Fitting a nanobody to a surface of mixed charge

A protein surface that mixes charged and nonpolar groups poses a chemical problem. Covering its nonpolar groups releases water and is generally favorable, but covering a charge is costly unless the binder supplies a partner in place of the water. The target here, a D-isomer specific 2-hydroxyacid dehydrogenase catalytic domain-containing protein from Actinomycetota, presents such a surface, with acidic, basic and hydrophobic side chains spread over helices, a strand and adjoining loops.

The target sequence is: MSVVAYAPDLIDRSKLSAAAPELRFVNRPGDLAAAAVGAELVVVDLARPGVLEVLAEVTAVARVIGFGSHVDRATLEQADAAGCEAMPRSQFFRSLGELLSP

The binder is a nanobody (VHH), whose starting sequence is: EVQLVESGGGLVQPGGSLRLSCAASRFSGGIKYLYWVRQAPGKGLEWVSEITVLFGFTKYPDSVKGRFTISRDNAKNTLYLQMNSLRPEDTAVYYCAASKRRPRSPSDLYFDYRGQGTLVTVSS

The two are predicted to dock like this:
């Protein structure tokens, strides 16, 4: 499965790389839409500045899963409205093997 | 296993209202999205509403926005569609559906579960 991720946290990146060894990281939210072309899945950290602003463009070309704080309903709702599959961090990382599985 | 059974369809005049119900056996097994979709005679499936399981966020296409309202009652495991200001073009078989992931394209709808459908006819 071709996966592109924007997740700057080093522990998060380690977990993602372990679950999907061929996953590609981008370093800026602004690079997501271009990197998403041809990707089967894009994964984003919704807590990071700039991510919400690019989601509509990225969801137009790829499936997007975003993880964020379960108490930040406004961020999760805004991501969902943009077409992102928004979920709490704990749900995302608990389901990681299933979500990144082909 | 999720079983979905729709009810509440019927014949209604233009401008009228109907409320559809969908009884679910349970919402488990990773279901994250619930839908009402419809199929007009000779046409493909068209989604008409979505509600997310965890937070209850709703979405509607422009064709029904402001006229249709999706809701659910967790205590009864029941999904509803309130349809107001009905038009002849709303005539279709209406299905409730459930999915672990959001369908990526309106033209290529995929659902893990779908009910048998209930017919809504809007005619003078």
């Amino acid at each position: 499965m071709s996966v592109v991720a924007y997740a700057p946290d080093l522990i998060d990146r380690s977990k993602l790389s372990a679950a999907a060894p061929e996953l590609r990281f981008v370093n800026r939210p602004g690079d997501l839409a271009a990197a998403a072309v041809g990707a089967e899945l894009v994964v984003v950290d919704l807590a990071r500045p700039g991510v919400l602003e690019v989601l509509a463009e990225v969801t137009a070309v790829a499936r997007v899963i975003g993880f964020g704080s379960h108490v930040d309903r406004a961020t999760l709702e805004q991501a969902d409205a943009a077409g992102c599959e928004a979920m709490p961090r704990s749900q995302f990382f608990r389901s990681l093997g299933e979500l990144l599985s082909p | 296993e999720v079983q979905l059974v729709e009810s509440g369809g019927g014949l209604v005049q233009p401008g009228g209202s109907l409320r559809l119900s969908c009884a679910a056996s349970r919402f488990s097994g990773g279901i994250k999205y619930l839908y009402w979709v419809r199929q007009a005679p000779g046409k493909g499936l068209e989604w008409v509403s979505e509600i997310t399981v965890l937070f209850g966020f709703t979405k509607y296409p422009d064709s029904v926005k402001g006229r249709f309202t999706i809701s659910r009652d967790n205590a009864k495991n029941t999904l509803y569609l309130q349809m107001n200001s009905l038009r002849p073009e709303d005539t279709a078989v209406y299905y409730c559906a459930a999915s672990k992931r959001r369908p990526r394209s309106p033209s290529d709808l995929y659902f893990d579960y779908r009910g048998q459908g209930t017919l809504v006819t809007v005619s003078s």

Residues are numbered sequentially along each chain, without an antibody numbering scheme. All structures and effects on binding are computed predictions, and none has been measured. Each trial makes one edit to the baseline, meaning the best design so far.

Trial 1 assesses F55G, in the binder's CDR2, and the variant is predicted to bind far less strongly than the baseline. F55 lies against target R73, L76 and P88, bridging a helix and the strand, and its backbone forms a hydrogen bond to R73. With glycine, no reliable bound arrangement emerges. Glycine removes the ring and loosens the backbone, and either change could be responsible.

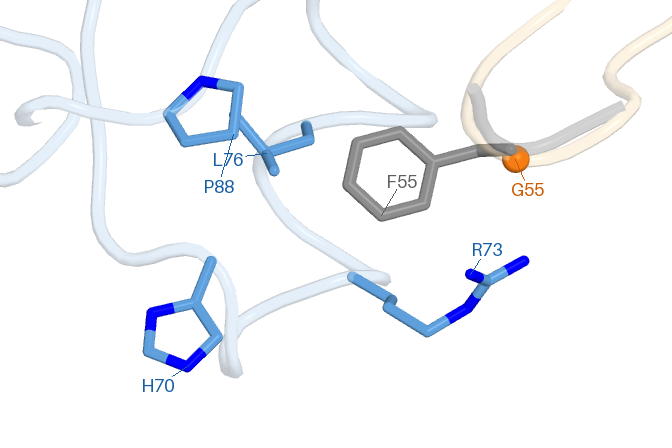
F55G superimposed on the baseline pose, with the old side chain gray, the new residue orange and target H70, R73, L76 and P88 blue. Only one of the repeated predictions is pictured each time, with dashes for its possible hydrogen bonds; a bond that most other predictions lack is treated as absent in the text.

In trial 2, the predicted effect of the CDR3 edit R101G is a large reduction in target engagement. Binder R101 rests against target R63, bringing like charges close together, yet the glycine variant cannot be placed on the target with confidence. Arginines can stack through their flat guanidinium groups, so the packing may be worth more than the repulsion costs.

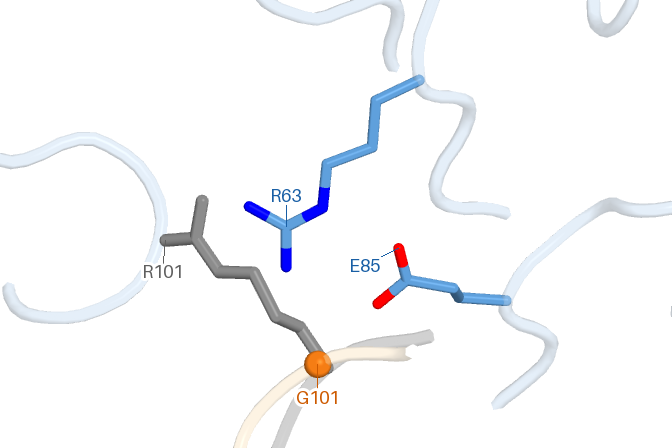
R101G, shown with target R63 and E85.

The R101N variant of trial 3 is expected to bind much worse than the baseline. Again the arginine that meets target R63 is gone, and the modelled complex is uncertain. Asparagine is neutral and polar without being as flexible as glycine, which suggests that the loss of arginine's long side chain matters in both variants.

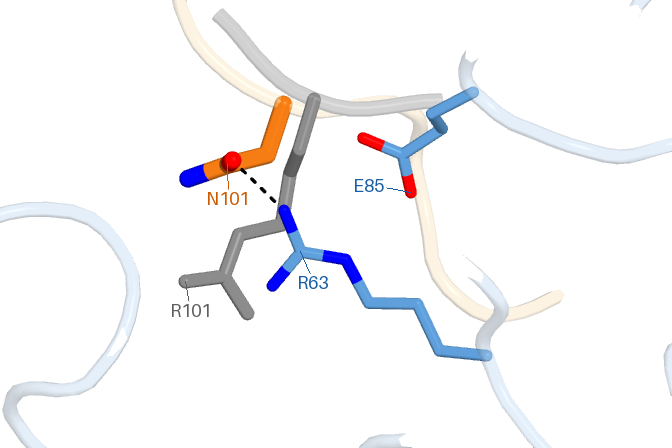
R101N, shown with target R63 and E85.

With K59T in CDR2, the edit of trial 4, the predicted interaction is severely undermined. Binder K59 only grazes target D80, A81 and G83, but the threonine variant has no convincing bound position. Such light contacts do not explain so large a loss, although attraction between the lysine and the acidic D80 may contribute.

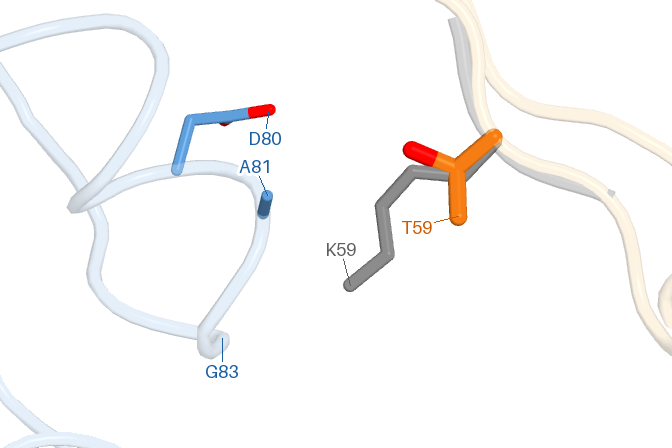
K59T superimposed on the baseline pose, with target D80, A81 and G83.

Following F57R in trial 5, the binder is predicted to bind far more weakly. F57, in CDR2, covers L76, E77 and D80 on a target helix. Arginine could in principle pair with those acids, but no dependable complex results. The site seems to need a ring that fits against the leucine and the carbon portions of the acidic side chains.

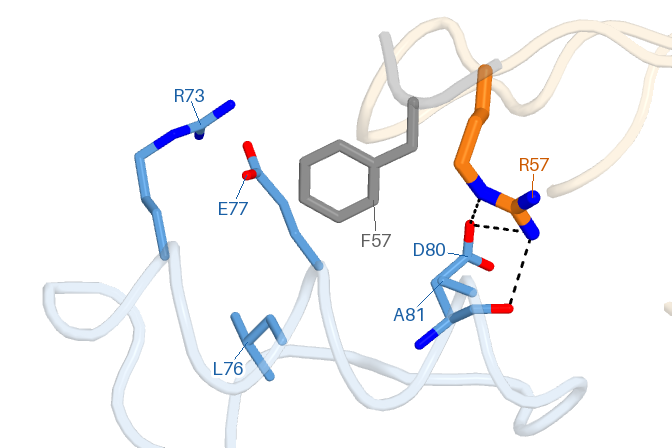
F57R, shown with target R73, L76, E77, D80 and A81.

Trial 6 assesses T52R, also in CDR2, and computed binding is much weaker than for the baseline. Binder T52 makes only glancing contact with target D80, and with arginine the binder's placement becomes uncertain. There may be too little room for a long side chain here, even one that complements the nearby charge.

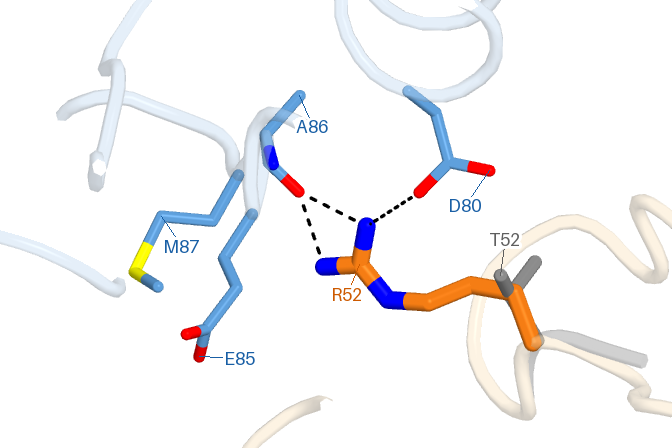
T52R, shown with target D80, E85, A86 and M87.

In trial 7, the CDR2 edit L54F leaves predicted target engagement comparable to the baseline. L54 sits against target P88. Phenylalanine keeps that contact and extends to target Q91, while binder Y33 gains a hydrogen bond to target E85. The added contacts may only repay the cost of taking these polar groups out of water, and the edit is not kept.

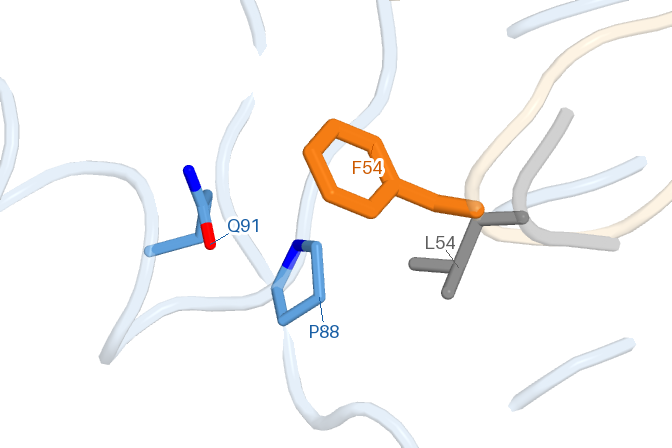
L54F, shown with target P88 and Q91.

The R102N variant of trial 8 is predicted to bind far worse. R102, in CDR3, forms a salt bridge with target D80, donates hydrogen bonds to the backbone of G83 and C84, and lies along E85. The asparagine variant yields no trustworthy complex, plausibly because it has neither the charge nor the reach to pair with D80.

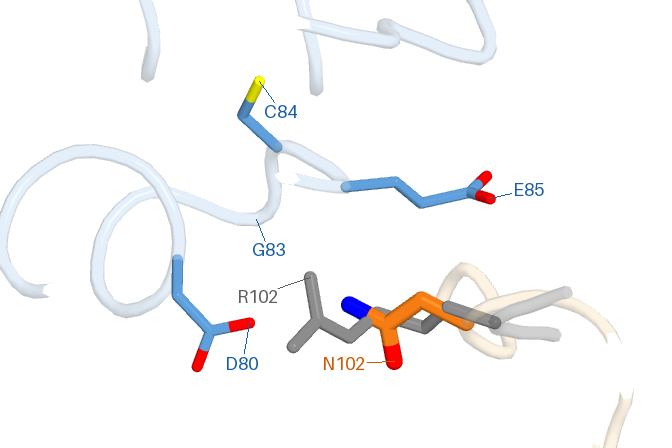
R102N, shown with target D80, G83, C84 and E85.

With K32F in CDR1, the edit of trial 9, the modelled interaction is essentially undisturbed. Binder K32 just brushes target M87 and Q91, whereas phenylalanine settles against Q91. A ring against this polar side chain apparently offers no net advantage, and the baseline retains lysine.

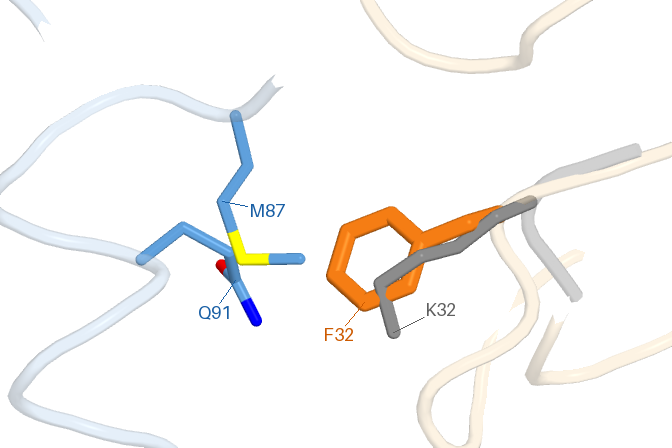
K32F, shown with target M87 and Q91.

Following L54M in trial 10, the binder is expected to bind about as strongly as before. Like phenylalanine, methionine preserves leucine's contact with target P88 and adds Q91. Branched, aromatic and flexible side chains thus fare alike, suggesting that nonpolar cover for P88 is sufficient. Leucine stays.

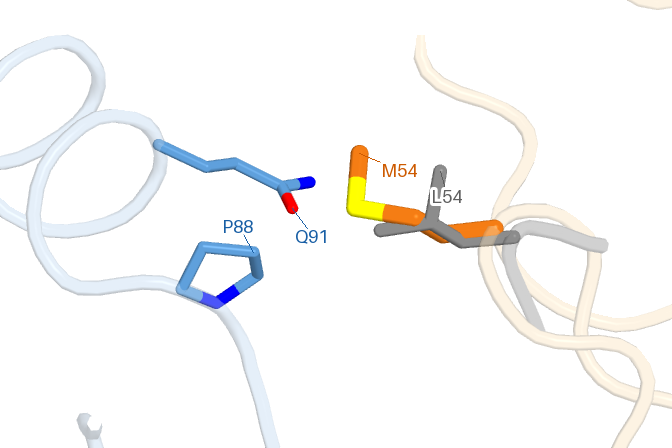
L54M, shown with target P88 and Q91.

Trial 11 assesses R104K in CDR3, and the variant is predicted to bind far less strongly than the baseline, which is still the starting design. Binder R104 leans on A62 in a target loop, and with lysine no bound position is well supported. Since the charge is conserved, arginine's length or flat end may matter, though this modest contact hardly explains the size of the loss.

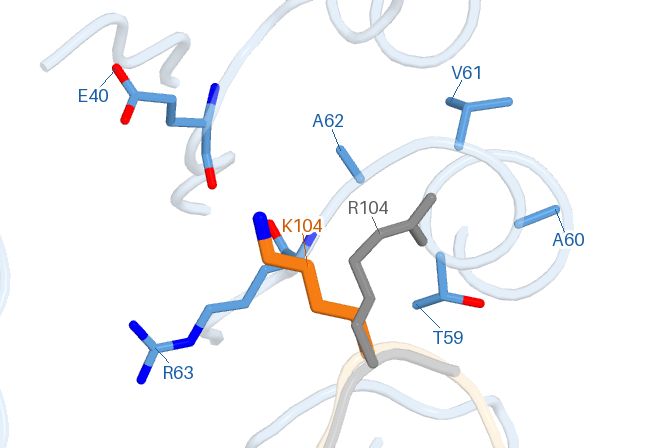
R104K superimposed on the baseline pose, with target E40, T59, A60, V61, A62 and R63.

In trial 12, the predicted effect of R102K is a large improvement in target engagement. Lysine retains the salt bridge with target D80 and the contact with E85, and it fits against G83 and C84 in place of arginine's hydrogen bonds to their backbone. Taken with R102N, this suggests that a positive charge reaching D80 is the essential feature, and that the slimmer lysine delivers it with a better fit. R102K is carried forward into the new baseline.

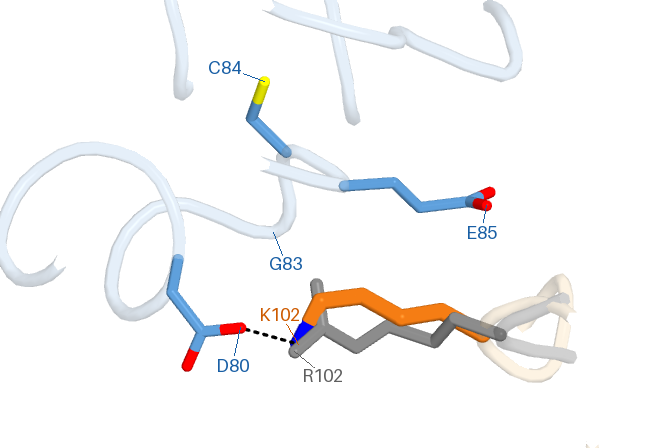
R102K, shown with target D80, G83, C84 and E85.

The F55K variant of trial 13 is expected to bind much worse than this baseline. Binder F55 still spans target R73, L76 and P88, and the lysine variant has no reliable placement. Lysine lacks the broad nonpolar face of the ring and would bring a positive charge near R73, both likely disadvantages.

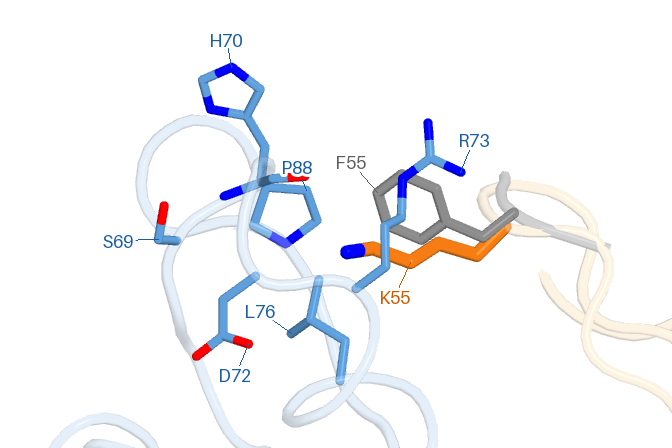
F55K superimposed on the baseline pose, with target S69, H70, D72, R73, L76 and P88.

With K32P in trial 14, the predicted interaction is about as strong as before. The lysine's faint contacts with target M87 and Q91 disappear, and proline makes no lasting contact of its own. Those contacts therefore seem to contribute little, and CDR1 appears to tolerate a constrained backbone here. The edit is not kept.

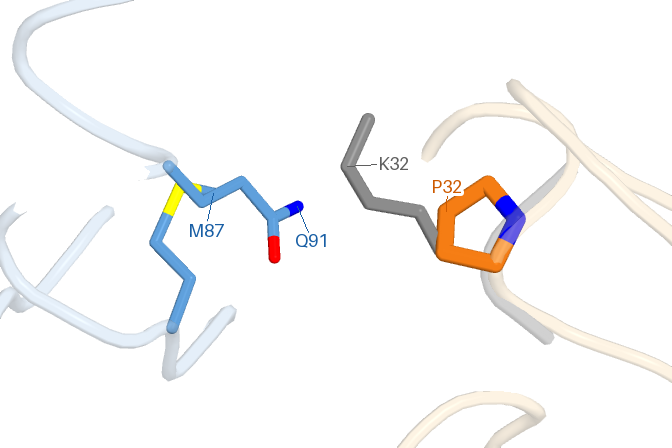
K32P, shown with target M87 and Q91.

Following F57Y in trial 15, computed binding is far weaker. Tyrosine adds only a hydroxyl to the ring that covers target L76, E77 and D80, yet the complex becomes uncertain. The hydroxyl may crowd the helix or be buried without a partner. Together with F57R, this points to a close fit that tolerates added length and polarity poorly.

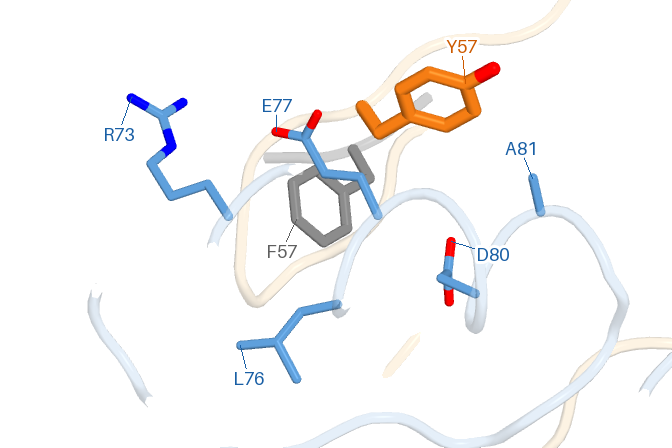
F57Y, shown with target R73, L76, E77, D80 and A81.

Trial 16 assesses R101G again, now alongside K102, and the variant is predicted to bind much less strongly than the baseline. This time the binder can be placed, but the contact with target R63 is lost and glycine merely skims target E85. The preference for arginine holds in both backgrounds, supporting the inference that its packing outweighs the repulsion.

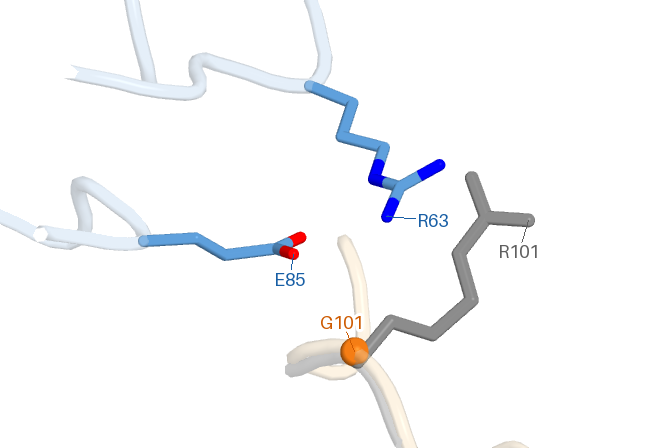
R101G, shown with target R63 and E85.

In trial 17, the predicted effect of F55E is reduced target engagement. The ring's packing against target R73, L76 and P88 gives way to a salt bridge and a backbone hydrogen bond with R73, while binder R104 gains a hydrogen bond to the backbone of target V61. The loss is smaller than with glycine or lysine, so a complementary charge may recover part of what the ring provides. Phenylalanine stays.

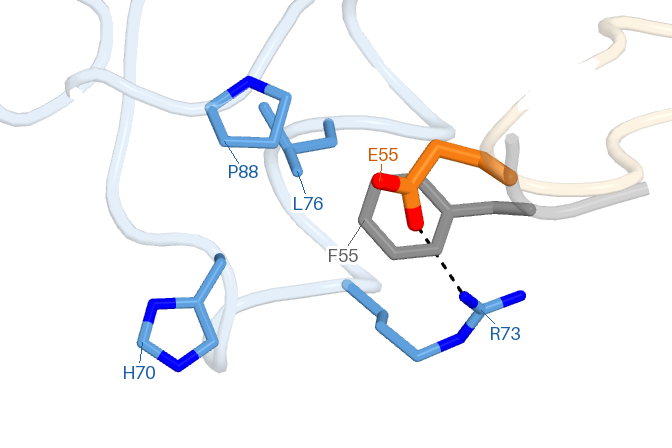
F55E, shown with target H70, R73, L76 and P88.

The K32R variant of trial 18 is predicted to bind better than the baseline. Arginine keeps lysine's light contact with target M87 and Q91 and also grazes L99, while binder F55 gains packing against target H70. Since phenylalanine and proline made little difference, the benefit may come from arginine's reach or from a small shift in how the binder sits, but these contacts do not settle the cause. K32R is kept.

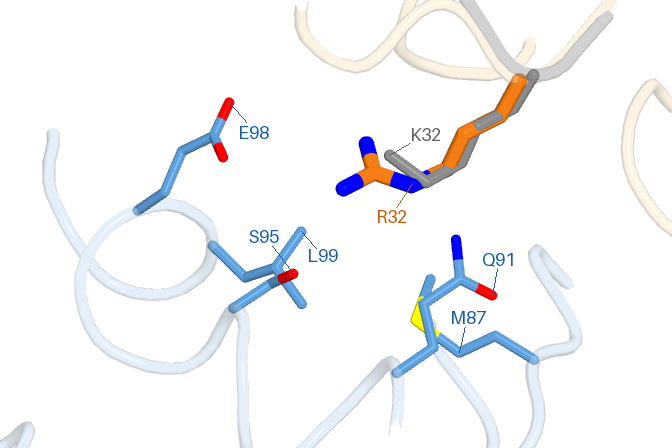
K32R, shown with target M87, Q91, S95, E98 and L99.

The best design overall combines R102K and K32R. It is predicted to bind far better than the starting design, and its interface is modelled with confidence.

Its sequence is: EVQLVESGGGLVQPGGSLRLSCAASRFSGGIRYLYWVRQAPGKGLEWVSEITVLFGFTKYPDSVKGRFTISRDNAKNTLYLQMNSLRPEDTAVYYCAASKRKPRSPSDLYFDYRGQGTLVTVSS

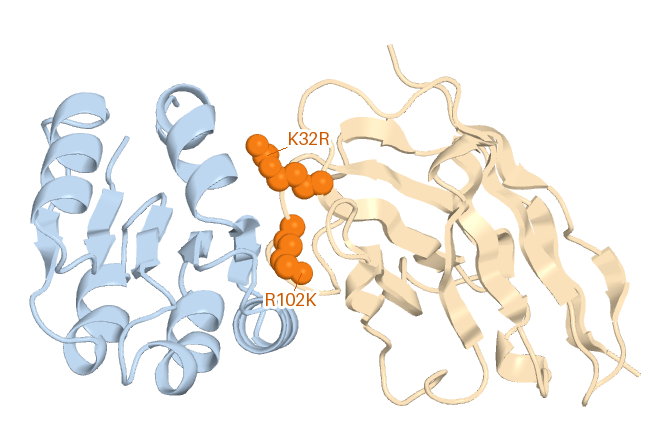
The whole final complex, with the target pale blue, the binder pale orange and the side chains changed by K32R and R102K as orange spheres.

Against this target, the predictions favor a binder that combines aromatic packing with a well-placed positive charge. In CDR2 they favor phenylalanine at position 55, over target H70, R73, L76 and P88, and at position 57, over target R73, L76, E77 and D80. In CDR3 they favor lysine at 102, pairing with target D80 beside the strand, and arginines at 101 and 104, against target R63 and A62 respectively. Binder Y33 rests on target E85 and binder E50 lies near the like-charged target D80, but neither was varied, so their preferences are unknown.

The predictions allow more freedom at binder position 54, where leucine, methionine and phenylalanine serve about equally, and at 32, which tolerates varied side chains but does best with arginine. They favor keeping T52 and K59 despite their light contacts. They disfavor shortening the basic side chains at 101 and 102, substituting lysine at 104, adding a hydroxyl at 57, and trading either of the phenylalanines at 55 and 57 for a charged residue, even when the target offers an opposite charge nearby.